# Reading an antibody interface on Cas2

The surface this antibody covers is largely helical: an acidic patch on one side, and on the other a stretch of alanine, isoleucine and histidine flanked by lysines. It belongs to the CRISPR-associated endoribonuclease Cas2 from Chloroflexota, and the binder is an Fv, a pair of antibody variable domains.

Target sequence: MNRVIVTYDITDDKARKKISDCCLDYGLDRHQFSVFSGLLKPIHLRALAKALEPLTETGQVLIIQIAADDWEKRIEIGARP

Starting design: VH: EVQLQQSGPELVQPGASVKISCKTSGYDENLKKMHWVKQSHGKSLEWIGGIHTNDGYTSYKQSFKDKATLTVDKSSSTAYMELNSLTSEDSAVYYCATFLFAYWGQGTLVTVSA VL: DILLTQSPAILSVSPGERVSFSCRASQSIDDLLHWFQQRINGSPRLLIEYASNLESGIPSRFSGSGSGTDFTLTINSVESEDIADYYCQQLLGRPFTFGSGTKLEIK

The predicted pose of the binder on its target:
């Protein structure tokens, strides 16, 4: 399994809701309003990207895979959502 | 491996409510989302909704939004579905399934009779 | 909602025959389609992930193909234990819809 972050900047409200729904359906946790993270097998990561692709007409989605050591060094500042 | 154990069959009267449990055993990161599915008398399968187990966030198919309530008790690794205001049309087998529908419970038969 | 049409409703074949199940989506779903087996009185069992990826523990006589709108599940030599209903499911988005199923019978 790989740790991933999904972040997006989508102006269409319906598409933005569908992206967040899709992230939740893949078992990701919300970090911020447009930021999700979690562990995915490679096949599920590719499927997530395919499911998100048609929702990007009014912006973009970025998916970043993160090494476990780098994830553990993350710094969180402020209140959680 | 991952196993989903559902509560036993329910025989209930119209207008009553029922709460079905789904307990997970065998840890898997794929257990972060639980889905619920209805199957009437060996007919097609119908997605009811899902719950994100870490924070309890729920989603429902529109037709089940006023019928079903999904909850989770994270400390016991148990998901629940409550069906309210039961009618004969709610008589079915109800399944819990893990994220992406990889693992399924054994099903819970709900029979609504006068 | 994305509709999945399975055909035929019933397949009747002899042991050892090759059989194919059809699933057609009402819109493109890429390869985001699962196949399930359900034996009488059993729970659905995931056979194939994402059109073509065989689940661990599923016999190699099962295979899947397709992308876009047309999908096929194949059993290359049917065995008596394969008597069951077979369902496709789309994973593109909510609501996660299923096909109406195809029943496999052995003559």
């Amino acid at each position: 399994m790989n740790r991933v972050i999904v972040t997006y900047d989508i102006t269409d409200d319906k598409a933005r809701k569908k992206i967040s729904d899709c992230c939740l359906d893949y078992g990701l946790d919300r970090h911020q309003f447009s930021v999700f993270s979690g562990l995915l097998k490679p096949i599920h990561l590719r499927a997530l990207a395919k499911a998100l692709e048609p929702l990007t007409e009014t912006g973009q989605v970025l998916i970043i895979q993160i090494a476990a050591d780098d994830w553990e060094k993350r710094i969180e500042i402020g209140a959680r959502p | 491996e991952v196993q989903l154990q559902q509560s036993g069959p329910e025989l209930v009267q119209p207008g009553a409510s029922v709460k079905i449990s789904c307990k997970t055993s065998g840890y898997d990161e794929n257990l972060k989302k639980m889905h619920w599915v209805k199957q009437s008398h060996g007919k097609s399968l119908e997605w009811i909704g899902g719950i994100h187990t870490n924070d309890g966030y729920t989603s429902y198919k529109q037709s089940f939004k006023d019928k079903a309530t999904l909850t989770v008790d994270k400390s016991s690794s148990t998901a629940y579905m409550e069906l309210n205001s039961l009618t004969s049309e709610d008589s079915a087998v109800y399944y819990c399934a893990t994220f992406l529908f990889a693992y399924w419970g054994q099903g819970t038969l709900v029979t609504v009779s006068a | 909602d994305i509709l999945l049409t399975q055909s035929p409703a019933i397949l009747s074949v002899s042991p050892g025959e090759r059989v194919s199940f059809s699933c057609r989506a009402s819109q493109s779903i890429d390869d985001l389609l699962h196949w399930f087996q359900q034996r009488i009185n059993g729970s659905p069992r995931l056979l194939i992930e994402y059109a073509s990826n065989l689940e661990s523990g599923i016999p190699s006589r099962f295979s899947g193909s397709g992308s876009g709108t047309d999908f096929t599940l194949t059993i290359n030599s049917v065995e008596s234990e394969d008597i069951a209903d077979y369902y496709c499911q789309q994973l593109l988005g909510r609501p996660f819809t299923f096909g109406s199923g195809t029943k496999l019978e052995i003559k």

Every structure here, and every gain, loss or tie, is a computational estimate and has not been measured. Numbering runs sequentially along each chain, following no antibody scheme. Residues without a heavy-chain or light-chain label belong to the target. Each design is built from, and compared with, the best so far: the working design.

## Light-chain tyrosine 50 to aspartate

If we swap in aspartate here, does the binder hold the target any differently?

Prediction: Yes, it loses much of its hold. In CDR-L2, the tyrosine lies against Ile43, His44 and Ala47. With aspartate, no reliable pose emerges, perhaps because a short, charged side chain cannot cover this partly hydrophobic patch.

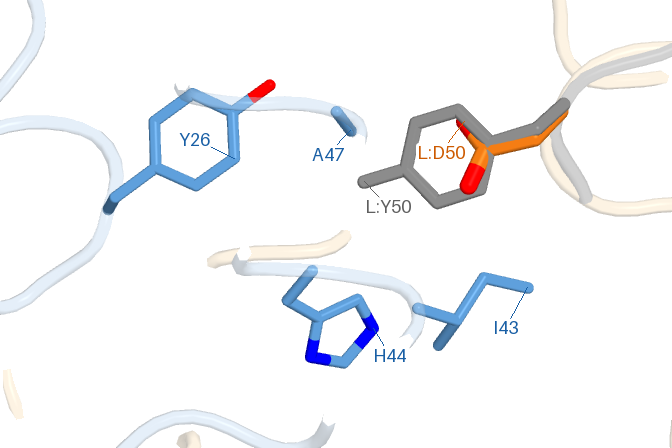
Light-chain tyrosine 50 to aspartate, overlaid on the earlier pose near Ile43, His44 and Ala47, with the old side chain gray, the new orange and target residues blue. Throughout, dashed lines are the polar contacts of just the one model drawn; the text counts only contacts that most of the models share.

## Light-chain tyrosine 50 to serine

Consider serine in the same place. Does it raise, lower or preserve binding?

Prediction: It lowers binding sharply. Serine only grazes Ala47, and light-chain Asp30 comes away from Lys50. Although uncharged, serine is probably too short to fill the space.

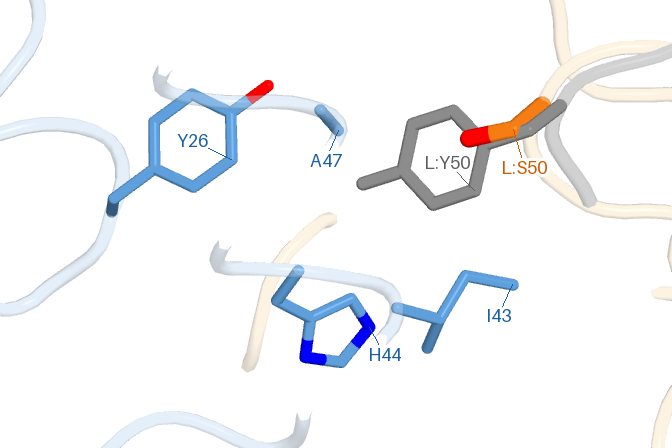
Light-chain tyrosine 50 to serine, beside Ile43, His44 and Ala47.

## Heavy-chain lysine 33 to arginine

Does arginine at this CDR-H1 position make the binder stickier?

Prediction: Yes, stickier, and this becomes the working design. Both side chains rest against Asp25 and form a salt bridge with it, so the local contacts do not explain the gain. Elsewhere, heavy-chain Phe99 reaches Met1 and Lys41, and light-chain Tyr50 takes over a hydrogen bond to His44 from light-chain Glu49.

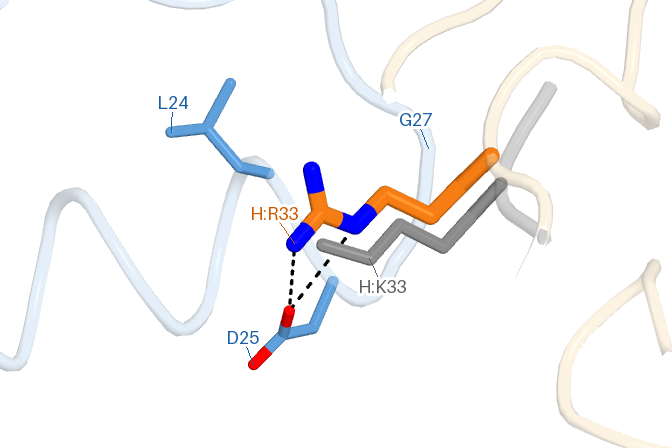
Heavy-chain lysine 33 to arginine, beside Leu24, Asp25 and Gly27.

## Heavy-chain leucine 100 to valine

If we put valine into CDR-H3, does the hold change?

Prediction: Not really. The shorter valine keeps His44 but gives up Tyr26. Neighbouring heavy-chain Phe99 picks up Tyr26 while leaving Met1 and Lys41, which may compensate. We keep leucine.

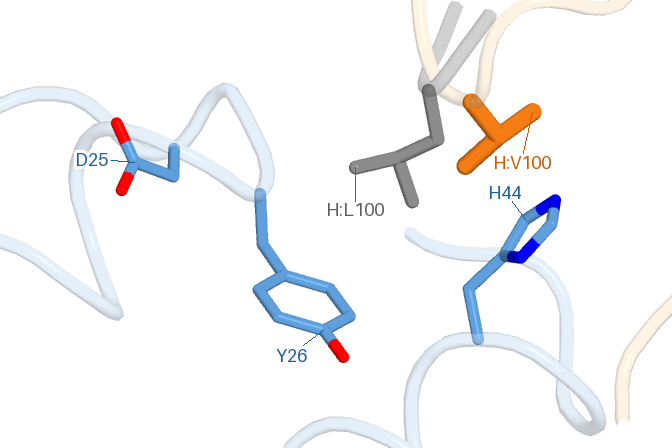
Heavy-chain leucine 100 to valine, beside Tyr26 and His44.

## Heavy-chain tyrosine 57 to glutamine, light-chain aspartate 31 to asparagine

Consider these mutations in CDR-H2 and CDR-L1. Does binding rise, fall or stay?

Prediction: It stays about level, and neither is kept. Glutamine largely loses the tyrosine's contact with Leu24. Asparagine still touches Lys50 but cannot form the salt bridge. Light-chain Asp30 forms one instead, so the adjacent aspartates may cover for each other.

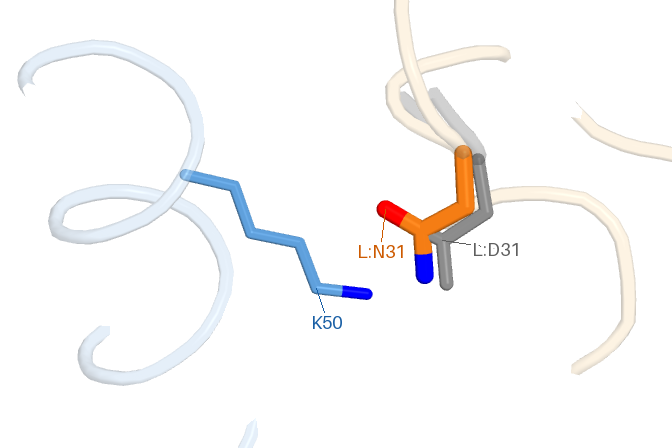
Light-chain aspartate 31 to asparagine, beside Lys50.

## Heavy-chain arginine 33 to leucine, light-chain phenylalanine 96 to lysine

Does this pair make the binder stickier?

Prediction: No, about equally sticky, so we keep neither. Leucine touches Asp25 without the arginine's salt bridge, while lysine, in CDR-L3, replaces the phenylalanine's packing on Asp25 with a salt bridge of its own. Asp25 seems able to accept a positive partner from either chain.

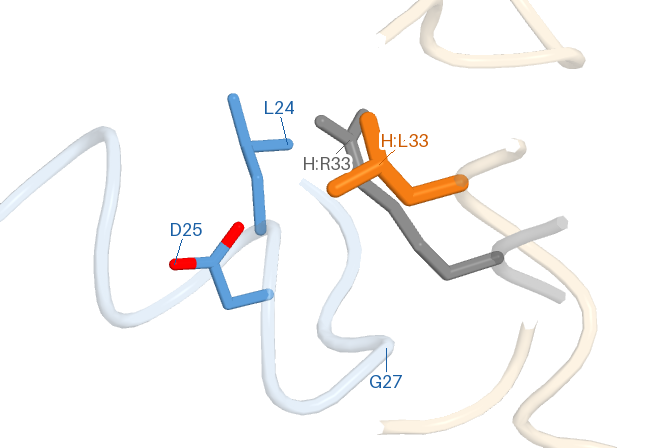
Heavy-chain arginine 33 to leucine, beside Leu24, Asp25 and Gly27.

## Heavy-chain lysine 32 to tyrosine

If we swap in tyrosine at this CDR-H1 position, is the hold any different?

Prediction: Yes, it weakens. Lysine forms a salt bridge with Asp29, whereas tyrosine finds no lasting contact. Heavy-chain Asp55 also ends up near Asp29, so the likely cost is an attraction lost and a repulsion gained.

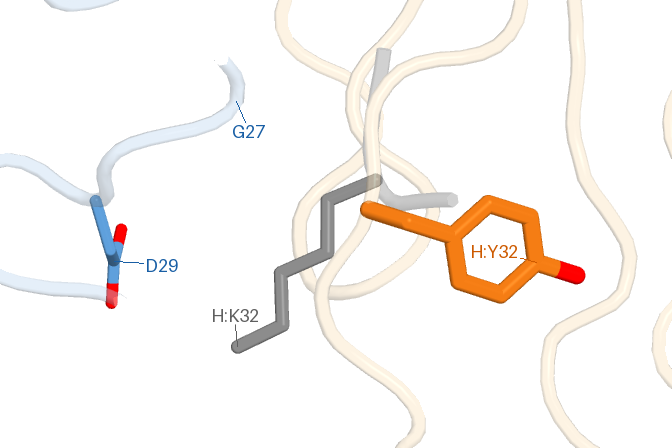
Heavy-chain lysine 32 to tyrosine, beside Gly27 and Asp29.

## Light-chain tyrosine 50 to arginine, light-chain phenylalanine 96 to leucine

Consider these two aromatic replacements. Do they raise, lower or preserve binding?

Prediction: They lower it greatly, leaving no dependable pose. The mutations remove the ring covering Ile43, His44 and Ala47 and the ring against Asp25. A charge may suit the first patch poorly, but we cannot separate the two effects.

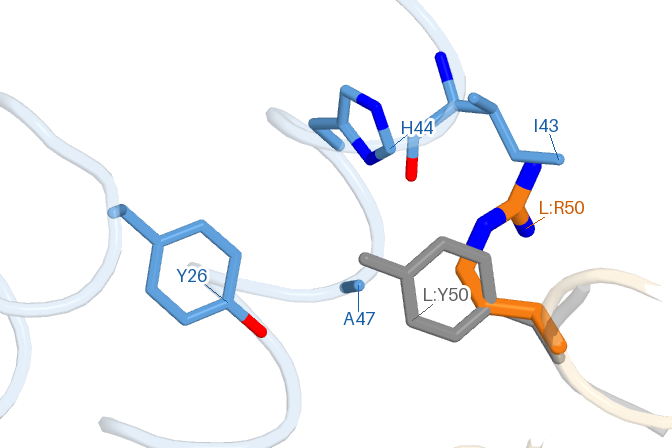
Light-chain tyrosine 50 to arginine, overlaid on the earlier pose near Ile43, His44 and Ala47.

## Light-chain tyrosine 50 to glutamine

Does glutamine here make the binder stickier?

Prediction: No, about equally sticky, and tyrosine stays. Glutamine loses His44 but still lies against Ile43 and Ala47, adding a hydrogen bond to the Ile43 backbone. Set beside aspartate, serine and arginine, this suggests that the position needs a neutral side chain with enough reach, aromatic or otherwise.

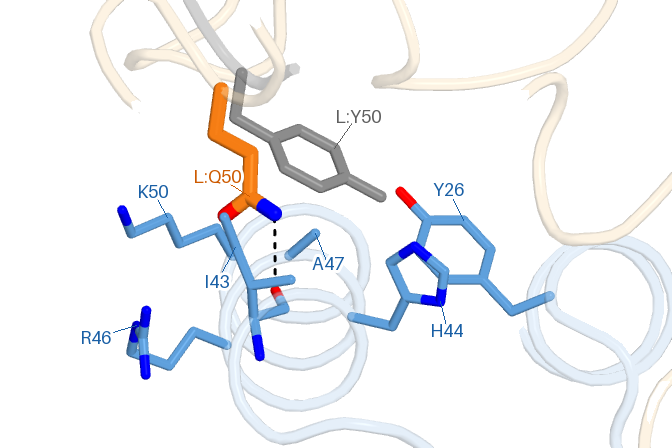
Light-chain tyrosine 50 to glutamine, beside Ile43, His44 and Ala47.

## Heavy-chain leucine 100 to valine, light-chain aspartate 30 to threonine

If we swap in both, does the binder hold on differently?

Prediction: Not really, and neither is kept. Valine again cedes Tyr26 to heavy-chain Phe99. In CDR-L1, threonine only brushes Lys50, where aspartate sits against it. Since valine alone also changes little, that aspartate contact looks dispensable.

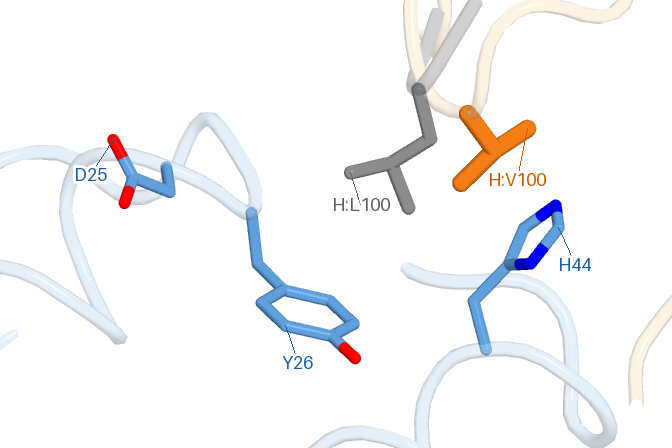
Heavy-chain leucine 100 to valine, beside Tyr26 and His44.

## Light-chain leucine 92 to histidine

Consider histidine at this CDR-L3 position. What happens to binding?

Prediction: It is preserved, and leucine stays. Leucine nestles against Ala51, while the more polar histidine only skims Ala51 and Pro54. This small hydrophobic contact apparently contributes little.

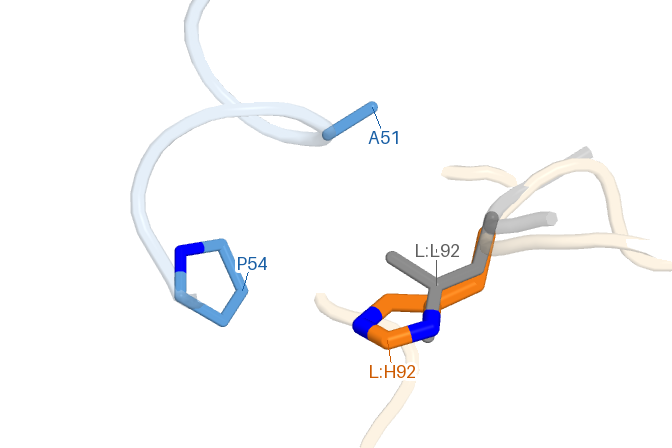
Light-chain leucine 92 to histidine, beside Ala51 and Pro54.

## Heavy-chain histidine 52 to leucine, light-chain aspartate 30 to lysine

Do these mutations make the binder stickier?

Prediction: No, about the same, so neither goes forward. In CDR-H2, leucine keeps Leu24 but loses the histidine's contact with Gly27 and hydrogen bond to the Leu28 backbone. Lysine still touches Lys50, reaches Pro54 and forms a salt bridge with Glu53. A loss on one side may offset a gain on the other.

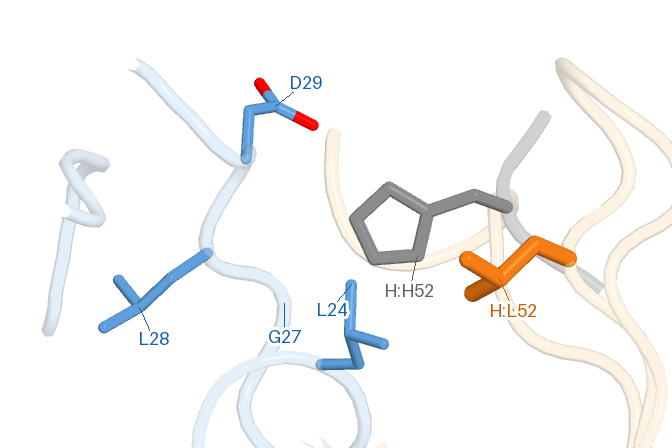
Heavy-chain histidine 52 to leucine, beside Leu24, Gly27 and Leu28.

## Light-chain leucine 91 to isoleucine

If we swap in isoleucine, does the hold change?

Prediction: Not really, and we keep leucine. Both isomers make only glancing contact with Tyr26 from CDR-L3, so moving the side chain's branch probably matters little.

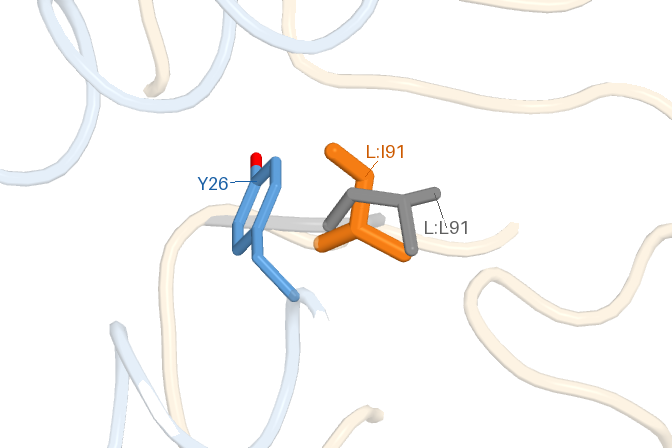
Light-chain leucine 91 to isoleucine, beside Tyr26.

## Heavy-chain serine 59 to alanine, light-chain arginine 94 to tyrosine

Consider this pair in CDR-H2 and CDR-L3. Does it raise, lower or preserve binding?

Prediction: It preserves binding, and neither is kept. Serine and alanine both hardly reach the target. Arginine forms salt bridges with Asp21 and Asp25 but sits near the positive Lys17. Tyrosine rests on both aspartates and hydrogen-bonds to Asp25, so relief from repulsion may balance the lost bridges.

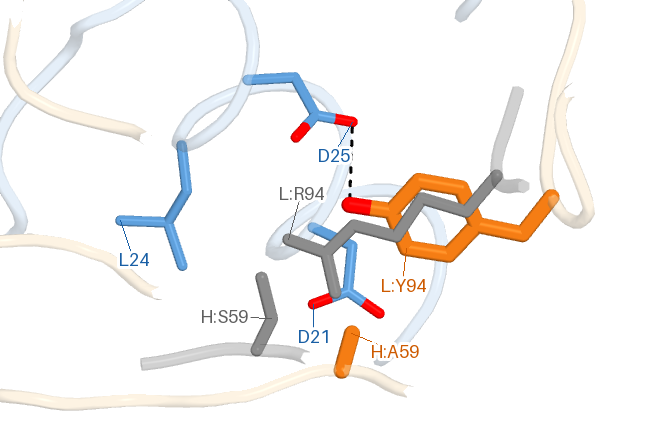
Light-chain arginine 94 to tyrosine and heavy-chain serine 59 to alanine, beside Asp21 and Asp25.

## Heavy-chain asparagine 30 to leucine, light-chain arginine 94 to histidine

Does this combination make the binder stickier?

Prediction: Yes, stickier, and both enter the working design. In CDR-H1, leucine touches Met1 as asparagine does, but offers it a hydrophobic partner. Histidine gives up the arginine's salt bridges and its proximity to Lys17, still covering Asp21 and Asp25 and hydrogen-bonding to the latter. Heavy-chain Ser59 gains a hydrogen bond to Asp21, and light-chain Glu49 a salt bridge with Lys41. Neither mutation is tested alone, so the credit belongs to the pair.

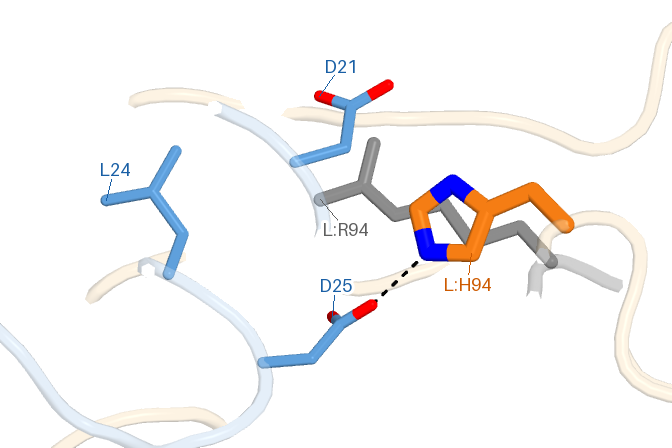
Light-chain arginine 94 to histidine, beside Asp21, Leu24 and Asp25.

## Heavy-chain arginine 33 to lysine

If we swap lysine back in, does the binder hold on differently?

Prediction: Not really, and arginine stays. Both touch Leu24 and Asp25 and form the Asp25 salt bridge. Arginine's earlier advantage may therefore depend on the surrounding residues.

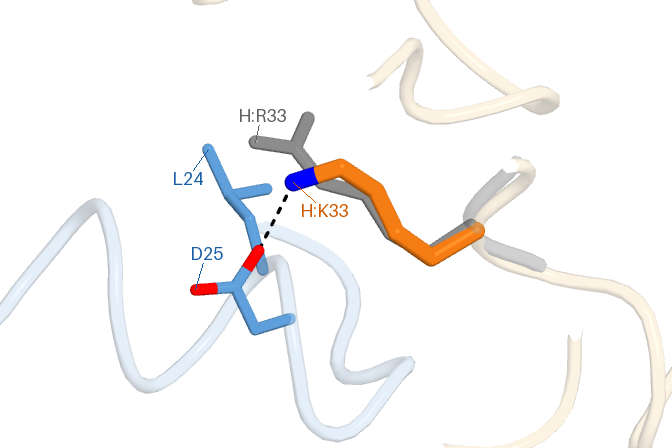
Heavy-chain arginine 33 to lysine, beside Leu24 and Asp25.

## Heavy-chain leucine 100 to tyrosine, light-chain leucine 32 to methionine

Consider replacing both leucines. Does binding rise, fall or stay?

Prediction: It falls. Tyrosine keeps Tyr26 and His44, adding a hydrogen bond to the Tyr26 backbone, and methionine, in CDR-L1, keeps Ala47, Lys50 and Ala51. However, light-chain Asp30 and Asp31 stop packing against Lys50, and light-chain Glu49 loses its bridge to Lys41. Either replacement may be disturbing the neighbours.

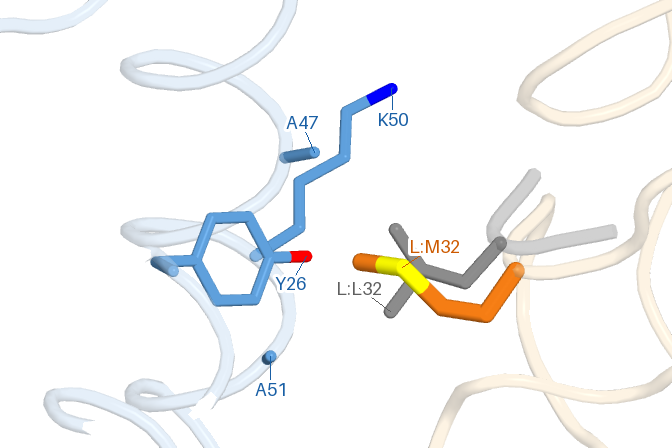
Light-chain leucine 32 to methionine, beside Ala47, Lys50 and Ala51.

## Heavy-chain leucine 30 to phenylalanine, light-chain leucine 32 to tryptophan

Do these two rings make the binder stickier?

Prediction: No, far less sticky. Phenylalanine still touches Met1. Tryptophan keeps Lys50 and Ala51 and hydrogen-bonds to Tyr26, but loses Ala47. Heavy-chain Asn54 and Ser59 lose their hydrogen bonds to Asp29 and Asp21, although new salt bridges appear elsewhere. Extra bulk may shift the fit, but we cannot single out either ring.

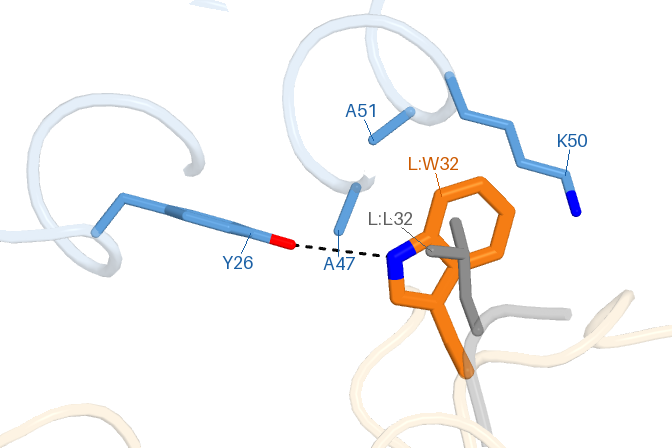
Light-chain leucine 32 to tryptophan, beside Tyr26, Ala47, Lys50 and Ala51.

## What this target wants

The best design overall carries heavy-chain lysine 33 to arginine, heavy-chain asparagine 30 to leucine and light-chain arginine 94 to histidine. Its modelled interface is confident, and it is predicted to bind far better than the starting design.

Final design: VH: EVQLQQSGPELVQPGASVKISCKTSGYDELLKRMHWVKQSHGKSLEWIGGIHTNDGYTSYKQSFKDKATLTVDKSSSTAYMELNSLTSEDSAVYYCATFLFAYWGQGTLVTVSA VL: DILLTQSPAILSVSPGERVSFSCRASQSIDDLLHWFQQRINGSPRLLIEYASNLESGIPSRFSGSGSGTDFTLTINSVESEDIADYYCQQLLGHPFTFGSGTKLEIK

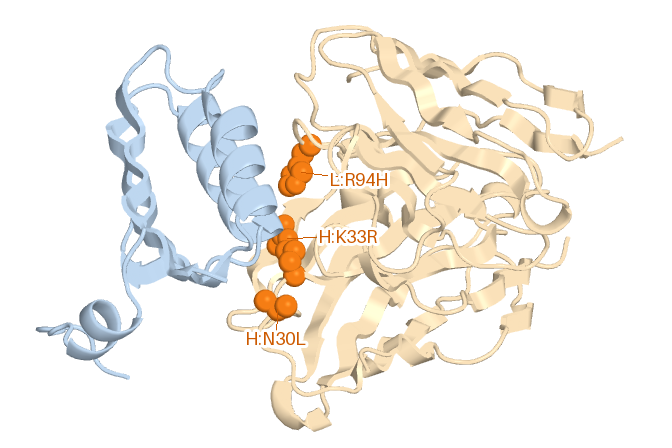
The whole final complex, with the target pale blue, the binder pale orange and side chains that differ from the start as orange spheres.

On the acidic patch, the predictions favor positive partners: heavy-chain Lys32 for Asp29, and heavy-chain Arg33 or Lys33 for Asp25. They also favor light-chain His94 over Asp21 and Asp25, together with heavy-chain Leu30 against Met1.

Across Ile43, His44 and Ala47, they favor a long, neutral side chain at light-chain position 50, either tyrosine or glutamine. Nearby, moderate aliphatic residues fit: leucine at light-chain position 32, and leucine or valine at heavy-chain position 100. Light-chain positions 30, 31, 91 and 92 look more forgiving.

The predictions argue against short or charged residues at light-chain position 50 and against giving up the Asp29 salt bridge. More tentatively, since those mutations come in pairs, they discourage larger replacements for the leucines at light-chain position 32 and heavy-chain positions 30 and 100.